A phenylalanine on one of the target's β-strands is the landmark of this site, with binder side chains gathered around its ring. The target is a cupin domain-containing protein from Bacillus, and the binder is a 114-residue nanobody. All structures and outcomes here are computed, not measured, with each effect drawn from a comparison of modelled interfaces.

Target sequence: MIEDDGNYMTCPFIPFDNETKFEVYKMEIKSGGVHKSNPHYKGVKEYVFVSTGNIEIEIEDKVYRASSGEAVVFPGDVYHTYKNIGETTVSTFILFFYPNR

Starting nanobody: QVQLVESGGGLVQAGGSLRLSCAASGSLSDVFAMGWYRQAPGKQRELVAAIFILGVLIYADSVKGRFTLSRDNAKNTVYLQMNSLKPEDTAVYYCNVIKGRSYWGQGTQVTVSS

Here is the predicted structure of the unmutated complex.
């Protein structure tokens, strides 16, 4: 999956499985990239695991930061924004867990 | 709170194998992620392999099919079996565990000669 303008890219890594209730995407954001995400399916949890680089995740009025080897967990059914305020591309894996799907 | 002790690094010829071990000071049963990162000179530290929450195994594309990540919860130990090693695998390898926060080992040098 390719995002427009080329600064934000996602692609499937592990497809959704009805038994496990999760899917995994690889997400990359170039330096200075910002992606505003609409709320996902109700009840979903997002687990963002950083492989390389640094990411900032803005969730309503809170800001979370993570770098290589760190993770952020948050409710993905609220409005959220991914930002790369660093100088190199950030690469992450995002696990979406859908307990109600 | 979690201390990690790595072992198994060293010098090996291209095509050879090494097994890295990472012993943790506490239980690994409830971690968000555990695995291995590496950093070559002049490069950023990058993910090699991890066991992610819900048992998801993730491998960097460059090591898929050659490296195998495993764990022994009874020994609180994470292993990285590295086969078919290449000179570009040369790096310091770090064990990483995420449990509430991120914990890192001291690093173990892997050098693959051509």
């Amino acid at each position: 999956m390719i995002e427009d303008d080329g600064n934000y890219m996602t692609c499937p890594f592990i497809p959704f499985d009805n038994e496990t209730k999760f899917e995994v995407y690889k997400m990359e954001i170039k330096s200075g990239g910002v992606h505003k995400s609409n709320p996902h399916y109700k009840g979903v949890k997002e687990y963002v695991f950083v492989s390389t680089g640094n990411i900032e995740i803005e969730i309503e009025d809170k800001v979370y930061r993570a770098s290589s080897g760190e993770a952020v967990v948050f409710p993905g059914d609220v409005y959220h924004t991914y930002k790369n305020i660093g100088e190199t591309t950030v690469s992450t894996f995002i696990l979406f867990f859908y307990p109600n799907r | 709170q979690v201390q990690l002790v790595e072992s198994g690094g060293g010098l090996v010829q291209a095509g050879g194998s090494l097994r890295l071990s990472c012993a943790a000071s506490g239980s690994l049963s409830d971690v968000f992620a555990m695995g291995w990162y590496r950093q070559a000179p002049g490069k950023q530290r990058e993910l090699v392999a991890a066991i992610f929450i819900l048992g998801v195994l993730i491998y960097a594309d460059s090591v898929k099919g050659r490296f195998t990540l495993s764990r022994d919860n009874a020994k609180n130990t994470v292993y990285l079996q590295m086969n078919s090693l290449k000179p570009e695998d040369t790096a310091v390898y770090y064990c990483n565990v995420i449990k509430g926060r991120s914990y890192w080992g001291q690093g173990t040098q892997v050098t693959v000669s051509s």

Numbering runs sequentially along each chain and follows no antibody scheme. The landmark is target F49, which is met at the start by binder A33, Y37, L47, A50, F52 and I98. Every change is made in the binder and judged against the working design, the best one so far.

## Trial 1: I98->L

I98->L is strongly disfavored by the calculation. Binder I98, in CDR3, lies against target F49, G69 and E70, and with leucine there the model cannot place the nanobody reliably. Leucine is the same size but branches one carbon farther from the backbone, a shape that may fit poorly among the present neighbours. The starting design is kept.

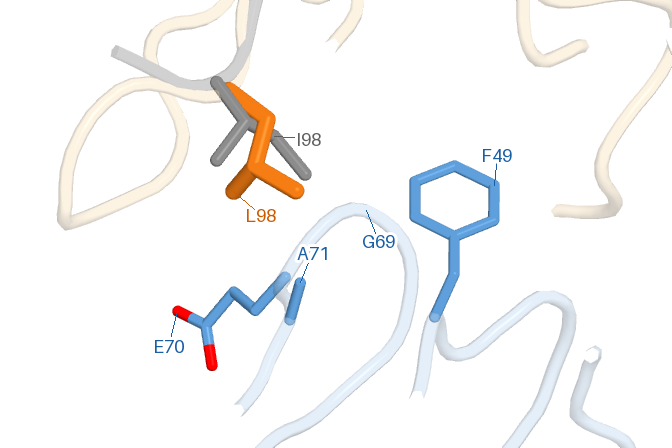
I98->L laid onto the earlier pose near target F49, G69, E70 and A71, with the old side chain gray, the new one orange and target residues blue. Here and below, any dashes link polar atoms that lie close in one sampled model; the discussion ignores those that don't recur across predictions.

## Trial 2: I58->V + I98->L

The pair I58->V + I98->L is predicted to be strongly deleterious. Binder I58, in CDR2, touches target F13 and F93, and valine shortens it by one carbon. Again no dependable complex emerges. Because leucine at 98 has that effect alone, the trial says little about the valine, and neither change is kept.

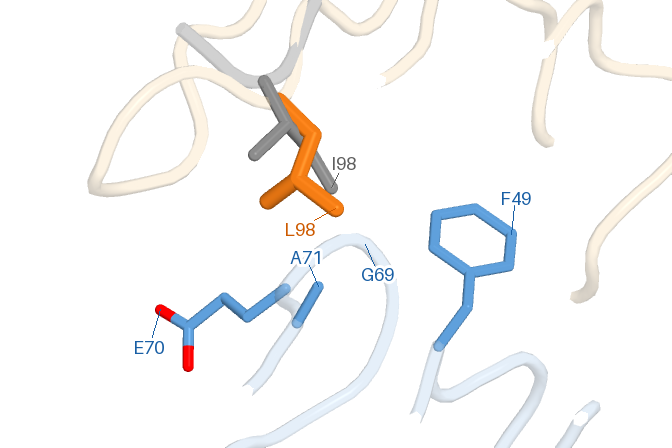
I98->L laid onto the earlier pose, with target F49, G69, E70 and A71.

## Trial 3: I98->A

The calculation disfavors I98->A. The nanobody shifts, and A98 touches target F22 in place of F49, G69 and E70. Binder framework residue Y37 also loses its hydrogen bond to the target V50 backbone and its contacts with S51 and S68. A methyl group is probably too small to hold this part of CDR3 in place, and the starting design stands.

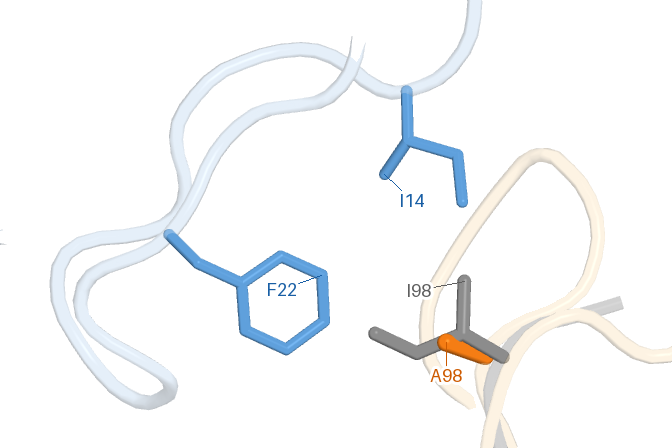
I98->A, with the old binder laid onto the new pose near target I14 and F22.

## Trial 4: F52->W

F52->W is predicted to be beneficial. In CDR2, the phenylalanine touches target F49 and L95, while tryptophan keeps both and reaches Y47, F93 and I94. Elsewhere, binder D61 gains a salt bridge with target K26, and binder N96 loses its hydrogen bond to the G69 backbone. The wider hydrophobic contact and the new charge pair may both contribute, though this does not establish that the position needs a large ring. The W52 variant becomes the working design.

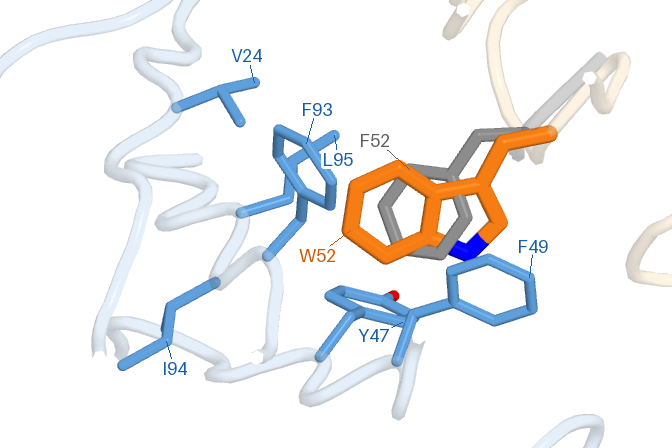
F52->W among target V24, Y47, F49, F93, I94 and L95.

## Trial 5: V56->F + N96->F

Together, V56->F + N96->F are strongly disfavored. Binder V56, in CDR2, rests on target I14 and F22, and N96, in CDR3, rests on G69. With phenylalanine at both positions, the placement of the nanobody becomes uncertain. Either ring could crowd a spot that holds a smaller residue, but their effects cannot be separated. Both are dropped.

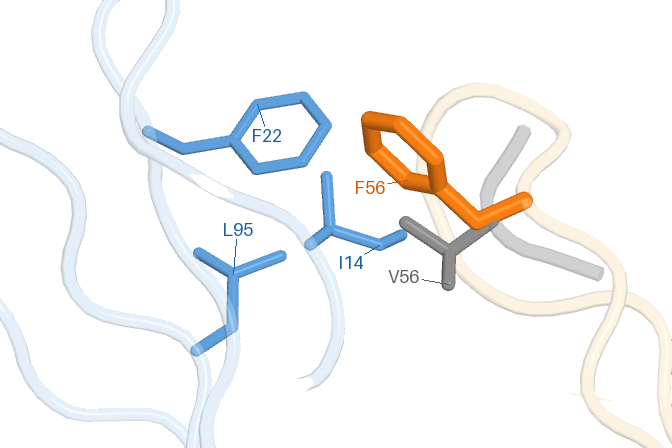
V56->F laid onto the earlier pose, with target I14, F22 and L95.

## Trial 6: A50->G + L57->D + S102->G

A strongly deleterious effect is predicted for A50->G + L57->D + S102->G. In CDR2 of the working design, A50 touches target F49 and L57 grazes F13, while in CDR3, S102 hydrogen-bonds to the target G69 backbone. The glycines remove a methyl and a hydroxyl-bearing side chain, and aspartate brings charge near an aromatic ring. Any of these could explain why the model finds no convincing arrangement, and none is carried forward.

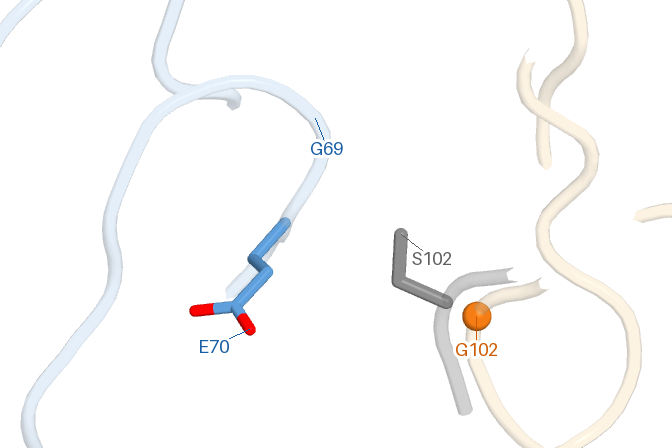
S102->G laid onto the earlier pose beside target G69 and E70.

## Trial 7: I98->F

I98->F is strongly disfavored by the calculation. Binder I98 still lies against target F49, G69 and E70, and its replacement leaves no trustworthy model of the complex. A rigid ring may be too bulky for this space, just as alanine seems too small. Isoleucine stays.

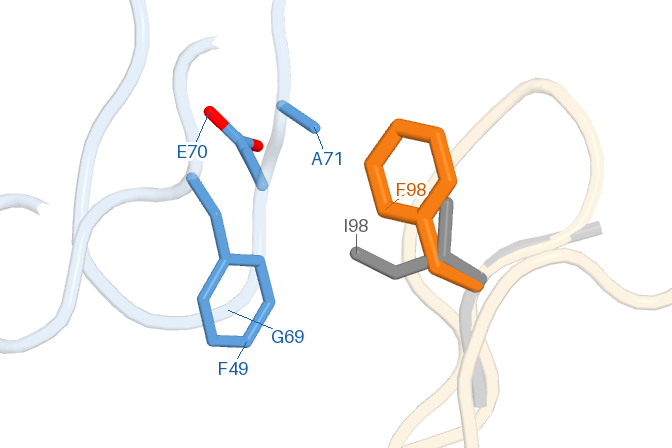
I98->F laid onto the earlier pose, with target F49, G69, E70 and A71.

## Trial 8: S102->E

On its own, S102->E is predicted to be strongly deleterious. The binder's serine hydrogen-bonds to the target G69 backbone, whereas the glutamate variant cannot be positioned with confidence. Glutamate is longer, lacks the hydroxyl and would bring negative charge near target E70. A small, neutral hydrogen-bonding group probably suits this spot better, and serine is retained.

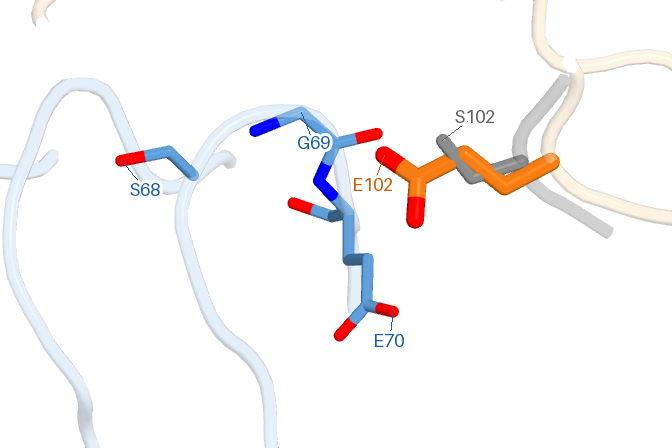
S102->E laid onto the earlier pose near target S68, G69 and E70.

## Trial 9: N96->Y

The calculation disfavors N96->Y. The tyrosine touches target F49 instead of G69, but binder A50 loses contact with F49, I98 with G69, and framework residue W104 with S68. The ring appears to gain its contact by displacing its neighbours, so reaching F49 is not enough in itself. The working design keeps N96.

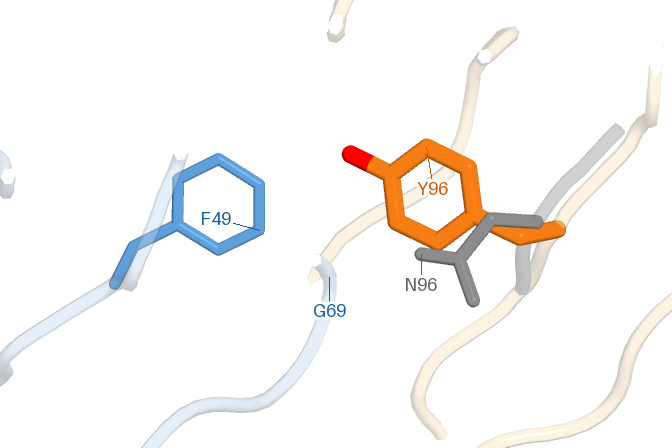
N96->Y with target F49 and G69.

## Trial 10: F32->L + L54->I + N96->Q

The combination F32->L + L54->I + N96->Q is strongly disfavored. Binder F32, in CDR1, covers target Y47, A71 and V73, while L54, in CDR2, meets F22 and L95, and N96 touches G69. Each change preserves hydrophobic or polar character but alters shape or length, and together they leave the binding arrangement unresolved. The old contacts do not single out a cause, and all three are discarded.

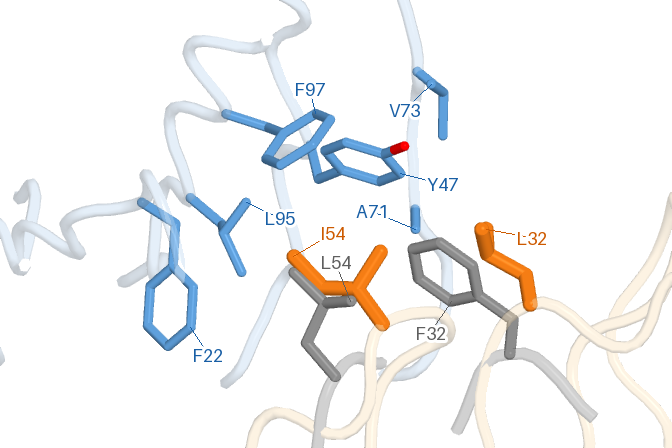
F32->L and L54->I, with target F22, Y47, A71, V73, L95 and F97.

## Trial 11: F32->K + A50->G + L54->F

F32->K + A50->G + L54->F is predicted to be strongly deleterious. Lysine puts a charge where binder F32 meets target Y47, A71 and V73, and glycine removes the methyl that touches F49. Phenylalanine enlarges the side chain facing target F22 and L95. No reliable complex results. Burying a charge is a plausible cost, but no change is isolated here, and the working design is unaltered.

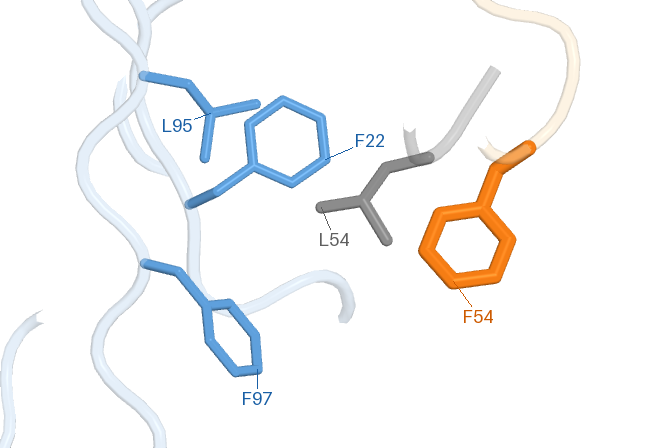
L54->F laid onto the earlier pose near target F22, L95 and F97.

## Trial 12: F32->L + L57->Y + S102->Y

The calculation strongly disfavors F32->L + L57->Y + S102->Y. The changes remove the binder's ring from target Y47, A71 and V73, add one near F13, and put another where serine bonds to the G69 backbone. The model again fails to settle on a placement. Losing the serine would fit the result for S102->E, although the other changes may contribute. None is kept.

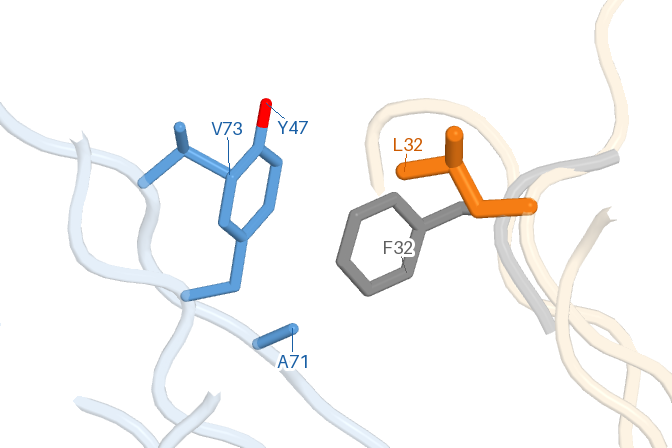
F32->L laid onto the earlier pose, with target Y47, A71 and V73.

## Trial 13: I53->V + I58->W

For I53->V + I58->W, the predicted effect is strongly deleterious. In CDR2, binder I53 touches target Y47 and I58 touches F93, and the variant has no well-defined position on the target. Tryptophan may be too large beside F93, or valine too short to reach Y47. Both isoleucines remain in the working design.

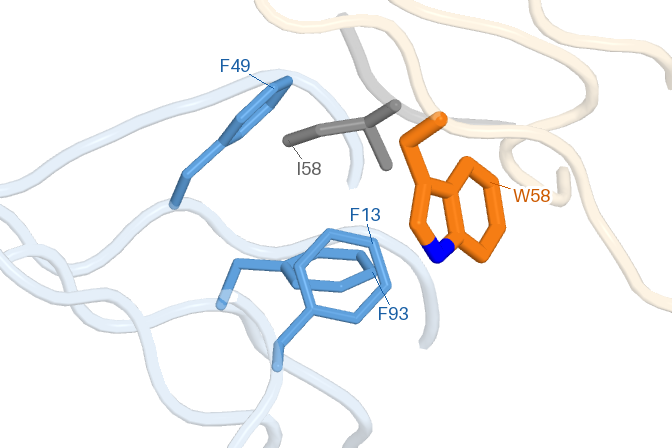
I58->W with target F13, F49 and F93.

## Trial 14: W52->L + I58->V

W52->L + I58->V is strongly favored by the calculation. Of the tryptophan's partners, target Y47, F49, F93, I94 and L95, leucine keeps only F49. Valine at 58 retains F93 and adds F13. Binder I53 now reaches target F49, V56 reaches V24, and N96 regains its hydrogen bond to the G69 backbone. Meanwhile, binder F32 loses target Y47 and A71, and binder L47 loses F49.

The two smaller side chains may let CDR2 settle more closely as a whole, which would matter more than the reach of any one residue. Neither change can be credited separately, and both enter the working design.

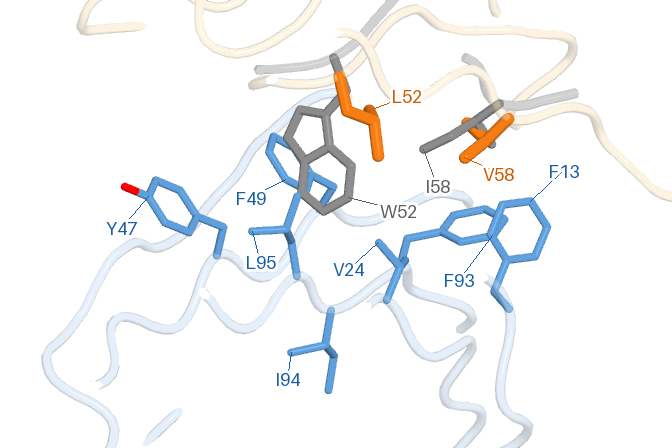
W52->L and I58->V among target F13, V24, Y47, F49, F93, I94 and L95.

## Trial 15: F32->I + L54->F + I98->L

The set F32->I + L54->F + I98->L is predicted to be beneficial. Binder position 32 moves from target V73 to Y47 and F49. F54 keeps the leucine's contacts with target F22 and L95 and adds F97. L98 keeps target E70 and exchanges G69 for F49 and A71. Binder I53 trades F49 for L95, while Y37 and N96 lose their hydrogen bonds to the backbones of target V50 and G69, respectively.

Better hydrophobic packing plausibly outweighs the lost bonds. I98->L is strongly disfavored alone in the starting design, so its effect may depend on the changed surroundings, or its partners may offset its cost. All three changes are carried forward.

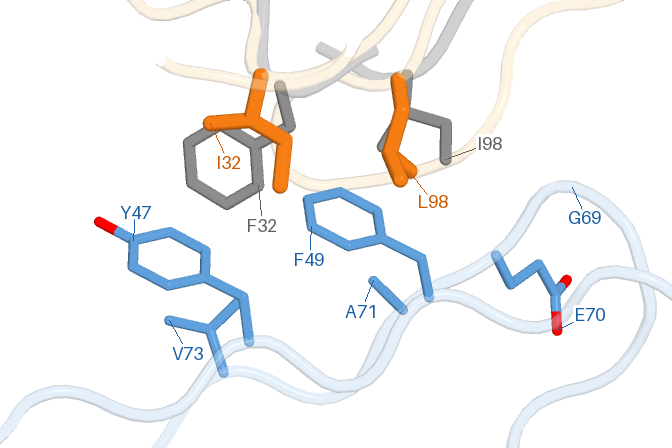
I98->L and F32->I, with target Y47, F49, G69, E70, A71 and V73.

## Trial 16: I32->M + F54->N + N96->D

The calculation strongly disfavors I32->M + F54->N + N96->D. Methionine is more flexible than the isoleucine lying on target Y47 and F49. Asparagine puts a polar amide where a ring meets target F22, L95 and F97, and aspartate adds charge where N96 just brushes G69. The complex can no longer be modelled reliably. Losing the hydrophobic group at 54 is a likely contributor, though it is not tested alone, and the changes are dropped.

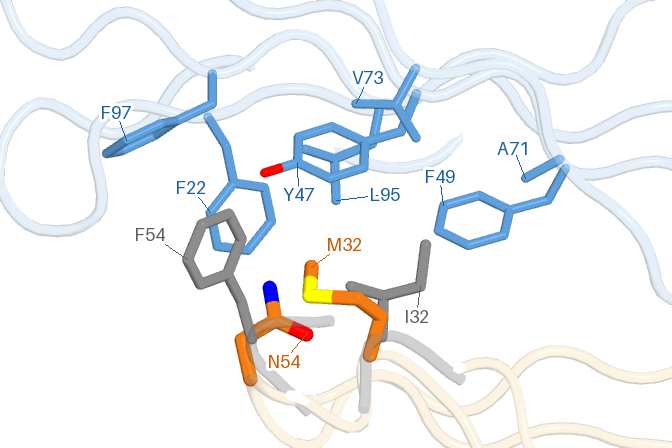
F54->N and I32->M laid onto the earlier pose, with target F22, Y47, F49, A71, V73, L95 and F97.

## What the predictions favor

The best design overall comes from trial 15 and differs from the start by F32->I + F52->L + L54->F + I58->V + I98->L. It is strongly favored over the starting design, and its interface is predicted with confidence.

Final nanobody: QVQLVESGGGLVQAGGSLRLSCAASGSLSDVIAMGWYRQAPGKQRELVAAILIFGVLVYADSVKGRFTLSRDNAKNTVYLQMNSLKPEDTAVYYCNVLKGRSYWGQGTQVTVSS

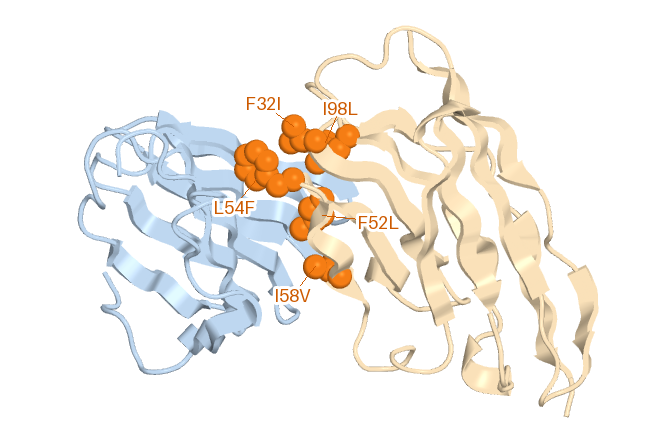
The whole final complex, with the target pale blue, the binder pale orange and the side chains that differ from the start shown as orange spheres.

The predictions favor a close hydrophobic fit on the target's strands. Target F49 is surrounded by aliphatic side chains from binder I32, A33, L52 and L98, with I32 and I53 also covering Y47. A ring at binder 54 meets target F22, L95 and F97. Compact valines at binder 56 and 58 fit against I14, F22 and V24 and against F13 and F93, respectively.

At the edge, the models favor a small hydrogen-bonding residue at binder 102 for the target G69 backbone, with framework Y37 and W104 lying against S68 and G69. Binder D61 pairs with target K26, Q44 hydrogen-bonds to T88, and the backbones of R45 and L47 bond to S68 and S51, although these contacts are not tested directly.

The clearest things to avoid are alanine or phenylalanine at binder 98, tyrosine at 96 and glutamate at 102, each disfavored alone. Rings at 56 or 58, glycine at 50 and polar or charged residues at 32 or 54 are suspect only from combined changes. Above all, the predictions favor side chains that fit together, so a change disfavored in one setting can still belong to a better design in another.